The target is a STAS/SEC14 domain-containing protein from the Haloferacaceae, a family of salt-loving archaea.

Its sequence is: MSADVYRYGIVDGVAVFDLTEFEISGDTLLEEFFGTVQNVFVRPDVTASVFVLGDEGGISKRFFQRFDFLVSRIEGYEIGRVALVGPSAKQVALRGRFRGSDVIVETPETPQEAMDWARA

The binder is a nanobody (VHH), which starts as: DVQLVESGGGLVQAGGSLRLSCAASGFTISDNNMYWGRQAPGKGREWVSGIVASNGINAYASSVKGRFTISRDNAKNTLYLQMNNLKPEDTALYYCAKKKGYRPRELYWGQGTQVTVSS

The site on the target combines helices and loops. The helices supply Gln38, Asn39, Val42, Arg73 and Glu75 through Tyr77. The loops supply Asp12, Gly13, Arg43 through Thr47, Glu78 through Gly80, Asp102 and Val103. The nanobody meets this mostly acidic mix with its three binding loops, CDR1, CDR2 and CDR3, and part of its framework. Residues are numbered sequentially along each chain, without an antibody numbering scheme.

All structures here are computed, and every shift in binding reflects a prediction model's assessment of the interface, not a measurement. Each mutant is built on, and compared with, the best design so far, called the template.

Changing isoleucine 57 to aspartate in CDR2 is worth a look, because it greatly improves predicted binding. The isoleucine only rests against the target's Gln38. Aspartate keeps that contact, forms a salt bridge with the target's Arg73 and makes a hydrogen bond to its Tyr77. A carboxylate can pair with both a positive charge and a hydroxyl, which a hydrocarbon cannot, and this probably explains the gain. Elsewhere, the backbone of binder Asn58 bonds to target Gln38, and binder Lys99 reaches target Pro44. This mutant becomes the template.

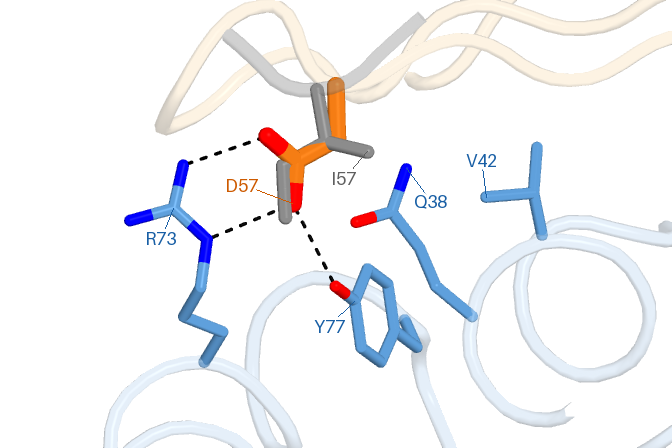
Isoleucine 57 to aspartate, with the old side chain in gray, the new one in orange, and target Gln38, Val42, Arg73 and Tyr77 in blue. Throughout, dashed lines are the polar contacts of just the one model drawn; the text counts only contacts that most of the models share.

After asparagine 33 is changed to valine in CDR1, predicted affinity is reduced. The asparagine makes a hydrogen bond to the backbone of target Gly76. Valine gives this up, lying against target Tyr77 and Glu78 and bonding to the latter through its own backbone. Binder Tyr35 gains contacts, while binder Val52 loses target Val42. The new contacts apparently do not make up for the missing amide, and Asn33 stays.

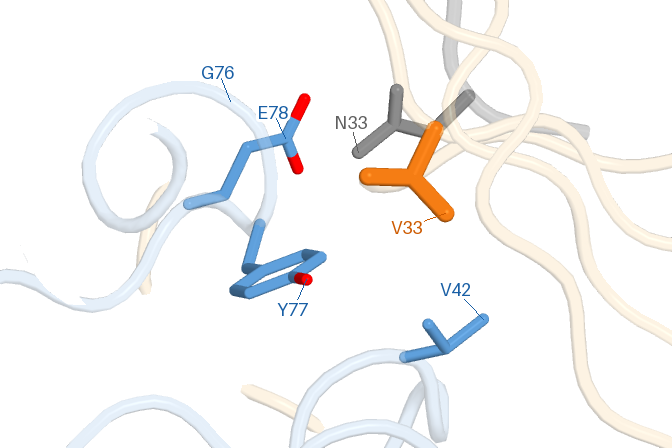
Asparagine 33 to valine, beside target Val42, Gly76, Tyr77 and Glu78.

Two changes together, asparagine 58 to threonine in CDR2 and lysine 99 to arginine in CDR3, enhance modelled affinity. The contacts do not show why. Position 58 keeps its backbone hydrogen bond to target Gln38, and arginine, like lysine, touches target Pro44 and forms a salt bridge with target Glu78. Neither change can be credited alone, and both enter the template.

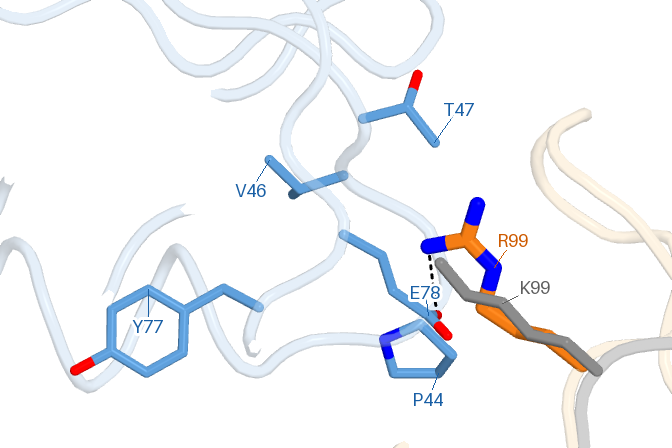
Lysine 99 to arginine, with target Pro44, Val46, Thr47, Tyr77 and Glu78.

With tyrosine 35 changed to leucine in CDR1, the binder is predicted to hold the target far less firmly. Both side chains touch target Pro44, so no lost partner accounts for the drop. Aromatic rings often stack favorably against proline, and leucine may be a poor substitute for that flat face. The template keeps its tyrosine.

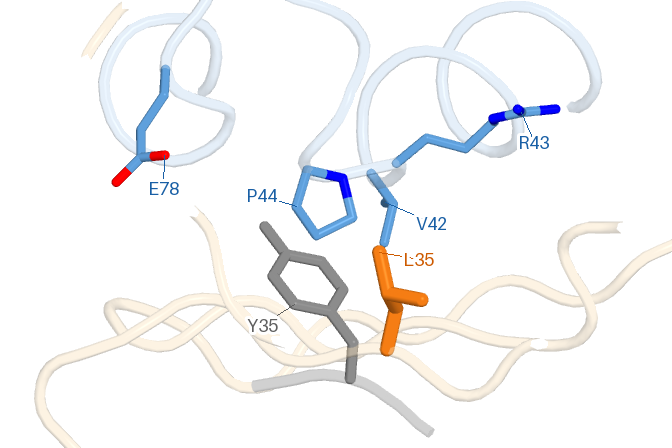
Tyrosine 35 to leucine, near target Val42, Arg43, Pro44 and Glu78.

Proline 104 to serine, in CDR3, deserves attention because it improves computed binding. The proline sits against target Asp45 and Thr47, whereas serine only grazes target Pro44. The gains appear elsewhere, around target Glu78, which acquires hydrogen bonds from binder Asn33 and the backbone of binder Arg103, plus a contact with binder Tyr102. Proline restricts the backbone, so removing it may let the loop settle more closely around that glutamate. Ser104 is carried forward.

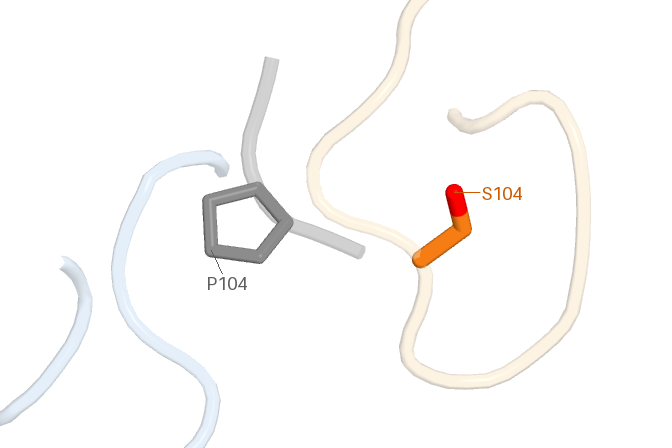
Proline 104 to serine, with the old binder laid onto the new pose and no target residue near enough to draw.

After arginine 99 is changed to threonine and arginine 105 to serine, both in CDR3, expected affinity falls sharply. In the current template, Arg99 pairs with target Glu78 and also bonds to the target backbone at Arg43, Pro44 and Val46. Threonine merely touches the glutamate. Binder Arg105 lies along target Gly13, Asp45 and Thr47, while serine hardly reaches the surface. New hydrogen bonds from binder Tyr35, Asn55 and Tyr102 do not compensate. Removing positive charge beside an acidic surface is a plausible cause, though this mutant cannot apportion the loss. Neither change is kept.

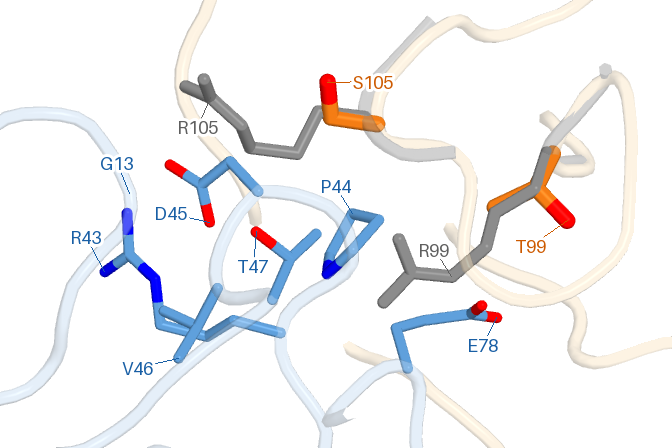
Arginine 99 to threonine and arginine 105 to serine, with target Gly13, Arg43 through Thr47, and Glu78.

The tyrosine 35 to isoleucine substitution reduces predicted affinity. Isoleucine still meets target Pro44, as leucine does, but binder Asn33 loses its hydrogen bond to target Glu78. Simply placing a hydrophobic group against the proline seems insufficient, and Tyr35 remains.

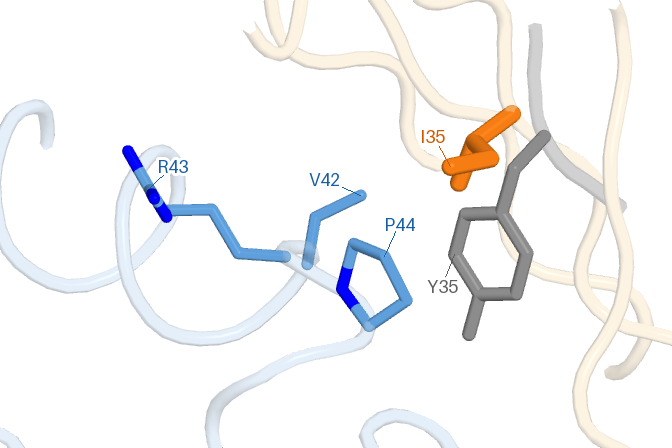
Tyrosine 35 to isoleucine, beside target Val42, Arg43 and Pro44.

With arginine 99 returned to lysine, the modelled binder holds the target about as firmly. Lysine loses the hydrogen bonds to the target backbone but retains the contact with target Pro44 and the salt bridge to target Glu78. Binder Tyr102 also gains a bond to the backbone of target Glu75. This suggests that a long, positive side chain matters more here than arginine's extra hydrogen bonds. The template retains Arg99.

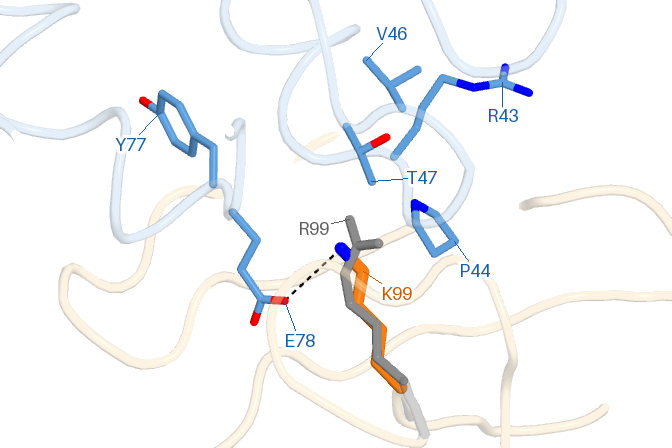
Arginine 99 to lysine, among target Arg43, Pro44, Val46, Thr47, Tyr77 and Glu78.

Asparagine 33 to arginine is worth examining, because it impairs predicted binding. Arginine bonds to the target backbone at Phe41, Val42, Arg43 and Tyr77, but sacrifices asparagine's hydrogen bonds to target Gly76 and Glu78. Binder Arg103 also loses touch with target Ile79. A longer list of contacts need not mean a better interface: fitting in a bulky charged group and stripping away its water may cost more than the bonds return. The change is dropped.

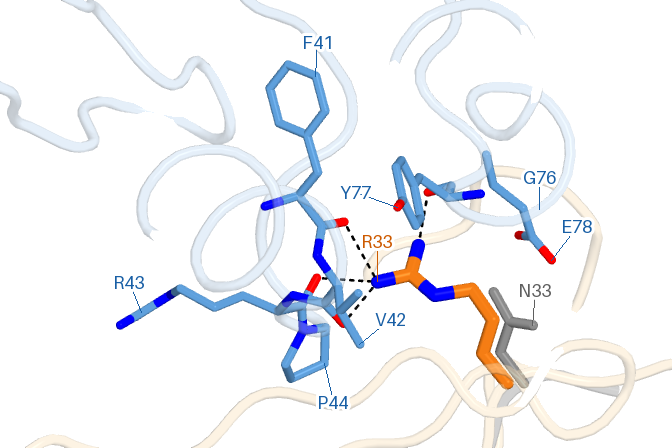
Asparagine 33 to arginine, with target Phe41 through Pro44 and Gly76 through Glu78.

Computed affinity after changing arginine 99 to valine and arginine 105 to serine is greatly reduced. Valine touches target Pro44 and Glu78 but offers neither a salt bridge nor side-chain hydrogen bonds, and serine only brushes target Pro44 and Thr47. As with the threonine pair, new hydrogen bonds from binder Tyr35 and Tyr102 fail to offset the loss. Contact without charge appears inadequate, and both arginines stay.

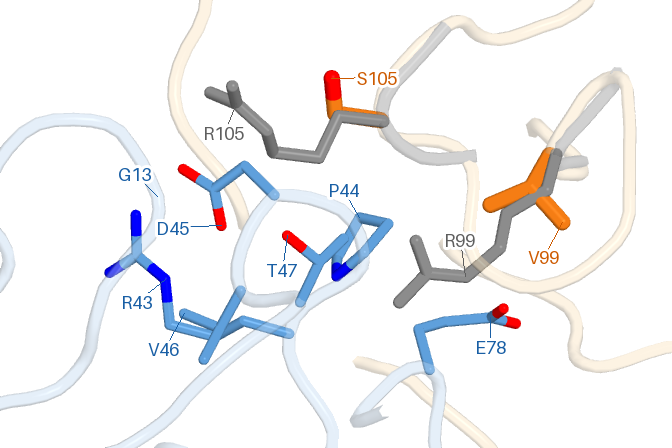
Arginine 99 to valine and arginine 105 to serine, with target Gly13, Arg43 through Thr47, and Glu78.

The arginine 105 to methionine substitution is essentially neutral for predicted affinity. Methionine still lies against target Gly13 and Asp45, although it loses target Thr47. The charge at binder position 105 thus looks dispensable, which points toward position 99 in the two paired losses, without excluding a cost specific to serine. The template is unchanged.

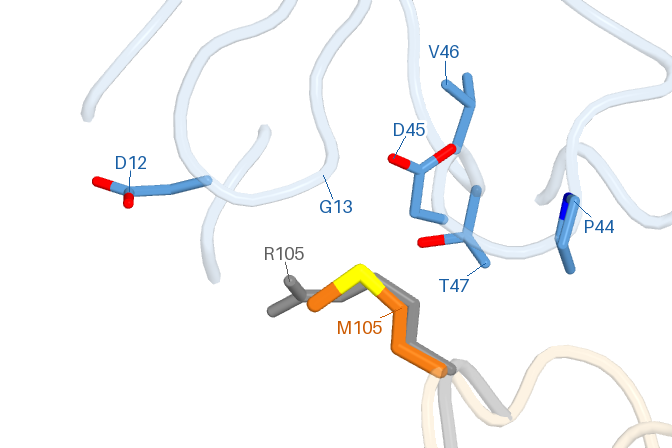
Arginine 105 to methionine, near target Asp12, Gly13 and Pro44 through Thr47.

With tyrosine 102 changed to phenylalanine and arginine 105 to valine, both in CDR3, the binder is expected to hold on about as firmly. Phenylalanine preserves the contact with target Glu78, while valine only skims target Pro44 and Thr47. Unless the changes offset each other, even close packing at binder position 105 adds little. Neither is adopted.

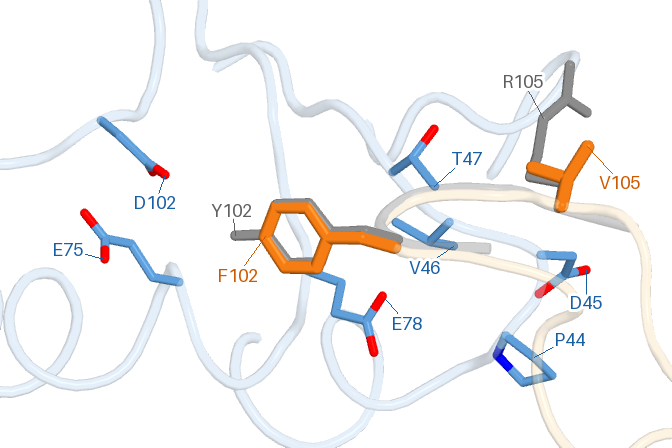
Tyrosine 102 to phenylalanine and arginine 105 to valine, with target Pro44 through Thr47, Glu75, Glu78 and Asp102.

Serine 54 to alanine, in CDR2, merits a look because it hardly moves modelled binding. Either residue makes only glancing contact with target Gly76, so the hydroxyl appears to do little at this edge of the interface. Ser54 remains in the template.

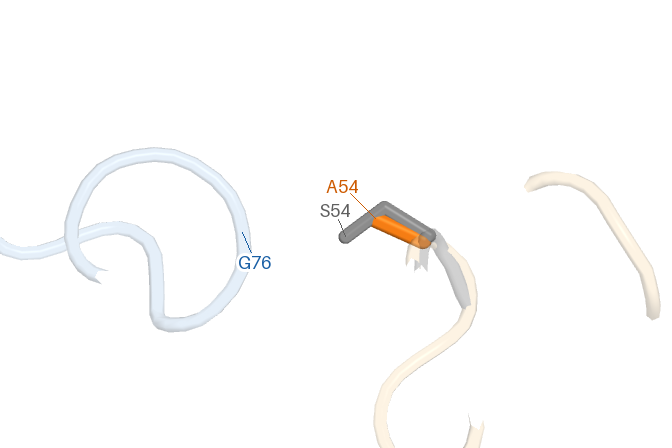
Serine 54 to alanine, next to target Gly76.

After tyrosine 35 is changed to glycine, predicted affinity is lower. Glycine has no lasting contact with the target. Binder Trp47 also loses target Pro44, and binder Asn33 loses its bond to target Glu78. The binder's Arg99 and Arg105 find new hydrogen bonds, though the latter leaves target Asp45. The ring may therefore support its neighbors as well as cover the proline, and it is kept. The contacts do not explain why glycine costs less than leucine.

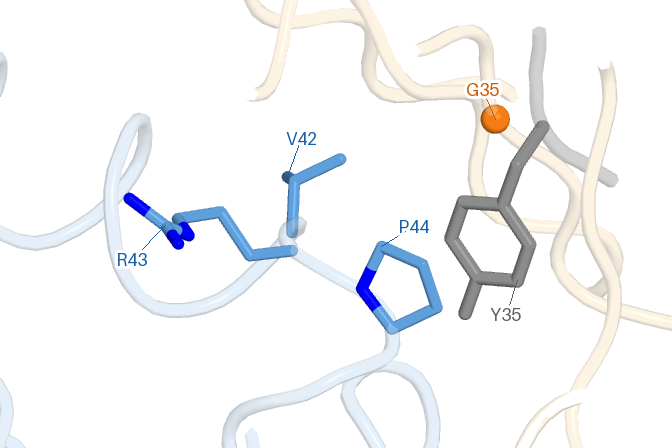
Tyrosine 35 to glycine, beside target Val42, Arg43 and Pro44.

The tyrosine 102 to lysine substitution leaves computed affinity about level. Lysine exchanges the contact with target Glu78 for a salt bridge to the target's own residue 102, an aspartate, while binder Asn33 loses its bond to the glutamate. Gain and loss may roughly cancel, and the template keeps tyrosine.

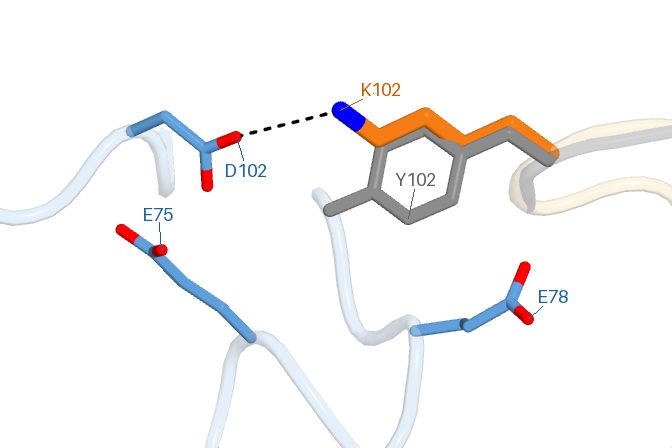
Tyrosine 102 to lysine, with target Glu75, Glu78 and Asp102.

With leucine 107 changed to methionine in CDR3, the predicted grip on the target is about as firm. Both residues rest on target Pro44, and either hydrophobic side chain seems adequate for this part of its ring. Leu107 stays.

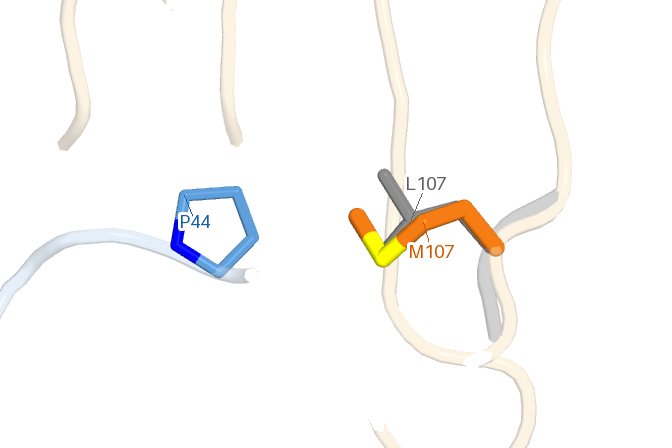
Leucine 107 to methionine, next to target Pro44.

Tyrosine 102 to phenylalanine on its own is informative, because it makes no real difference to predicted binding. Each ring lies against target Glu78, suggesting that the hydroxyl is unnecessary. The template stays as it is.

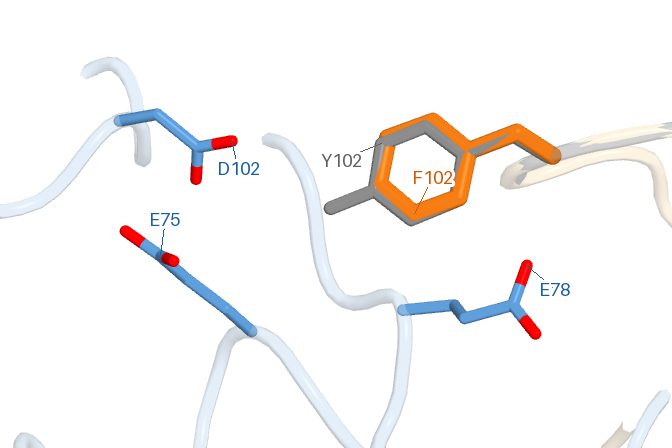
Tyrosine 102 to phenylalanine, near target Glu75, Glu78 and Asp102.

Expected affinity after changing tyrosine 102 to arginine is about the same. Like lysine, arginine leaves target Glu78 to pair with target Asp102, and binder Asn33 again loses its bond to the glutamate. A new salt bridge can bring no net benefit when it displaces other interactions. This change is not taken up.

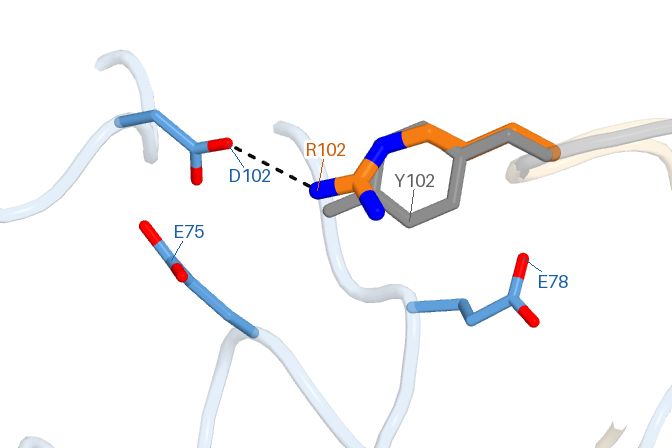
Tyrosine 102 to arginine, with target Glu75, Glu78 and Asp102.

The asparagine 55 to lysine substitution in CDR2 is roughly neutral for modelled affinity. Both residues touch target Arg73, but lysine brings a like charge close to it, and binder Asp57 loses contact with target Gln38. Water or the nearby aspartate may soften the repulsion. Asn55 is retained.

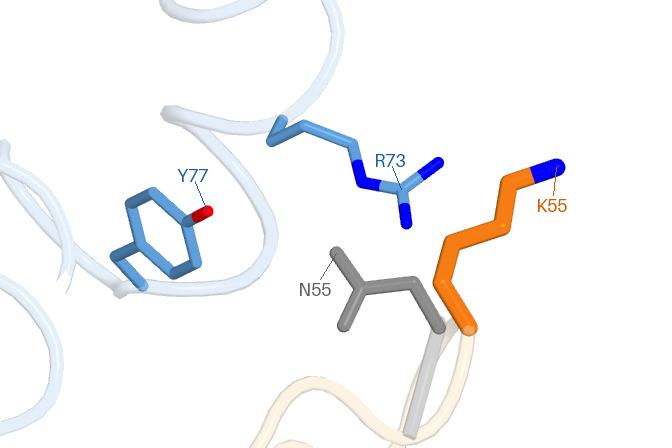
Asparagine 55 to lysine, beside target Arg73 and Tyr77.

The best design overall combines isoleucine 57 to aspartate, asparagine 58 to threonine, lysine 99 to arginine and proline 104 to serine. Its interface is modelled with confidence, and its predicted binding is far better than that of the starting nanobody.

Its sequence is: DVQLVESGGGLVQAGGSLRLSCAASGFTISDNNMYWGRQAPGKGREWVSGIVASNGDTAYASSVKGRFTISRDNAKNTLYLQMNNLKPEDTALYYCAKRKGYRSRELYWGQGTQVTVSS

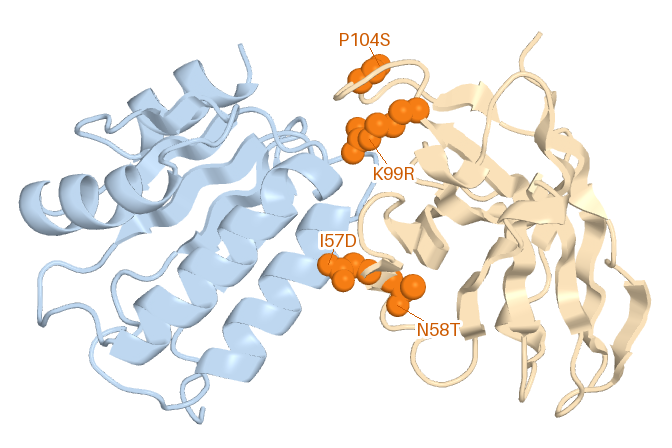
The whole final complex, with the target in pale blue, the binder in pale orange and the side chains that differ from the start as orange spheres.

Against this target, the predictions favor a binder that addresses three features. Beside target Arg73 and Tyr77, they prefer a negative, hydrogen-bonding aspartate to isoleucine at binder position 57. Over target Pro44, they prefer an aromatic tyrosine at binder position 35, accompanied by the binder's Trp47 and a hydrophobic residue at 107. Around target Glu78, they favor a compact, polar asparagine at binder position 33 and, by inference, a long positive side chain at 99. Serine does better than proline at binder position 104, perhaps by letting CDR3 settle so that its Arg103 can lie along target Glu78 through Gly80 and pair with target Asp102.

Binder positions 54, 55 and 102 tolerate the replacements tried, and 105 accepts methionine or, alongside Phe102, valine. The predictions argue against aliphatic residues or glycine at binder position 35, valine or arginine at 33, and short, uncharged side chains at 99 and 105 together.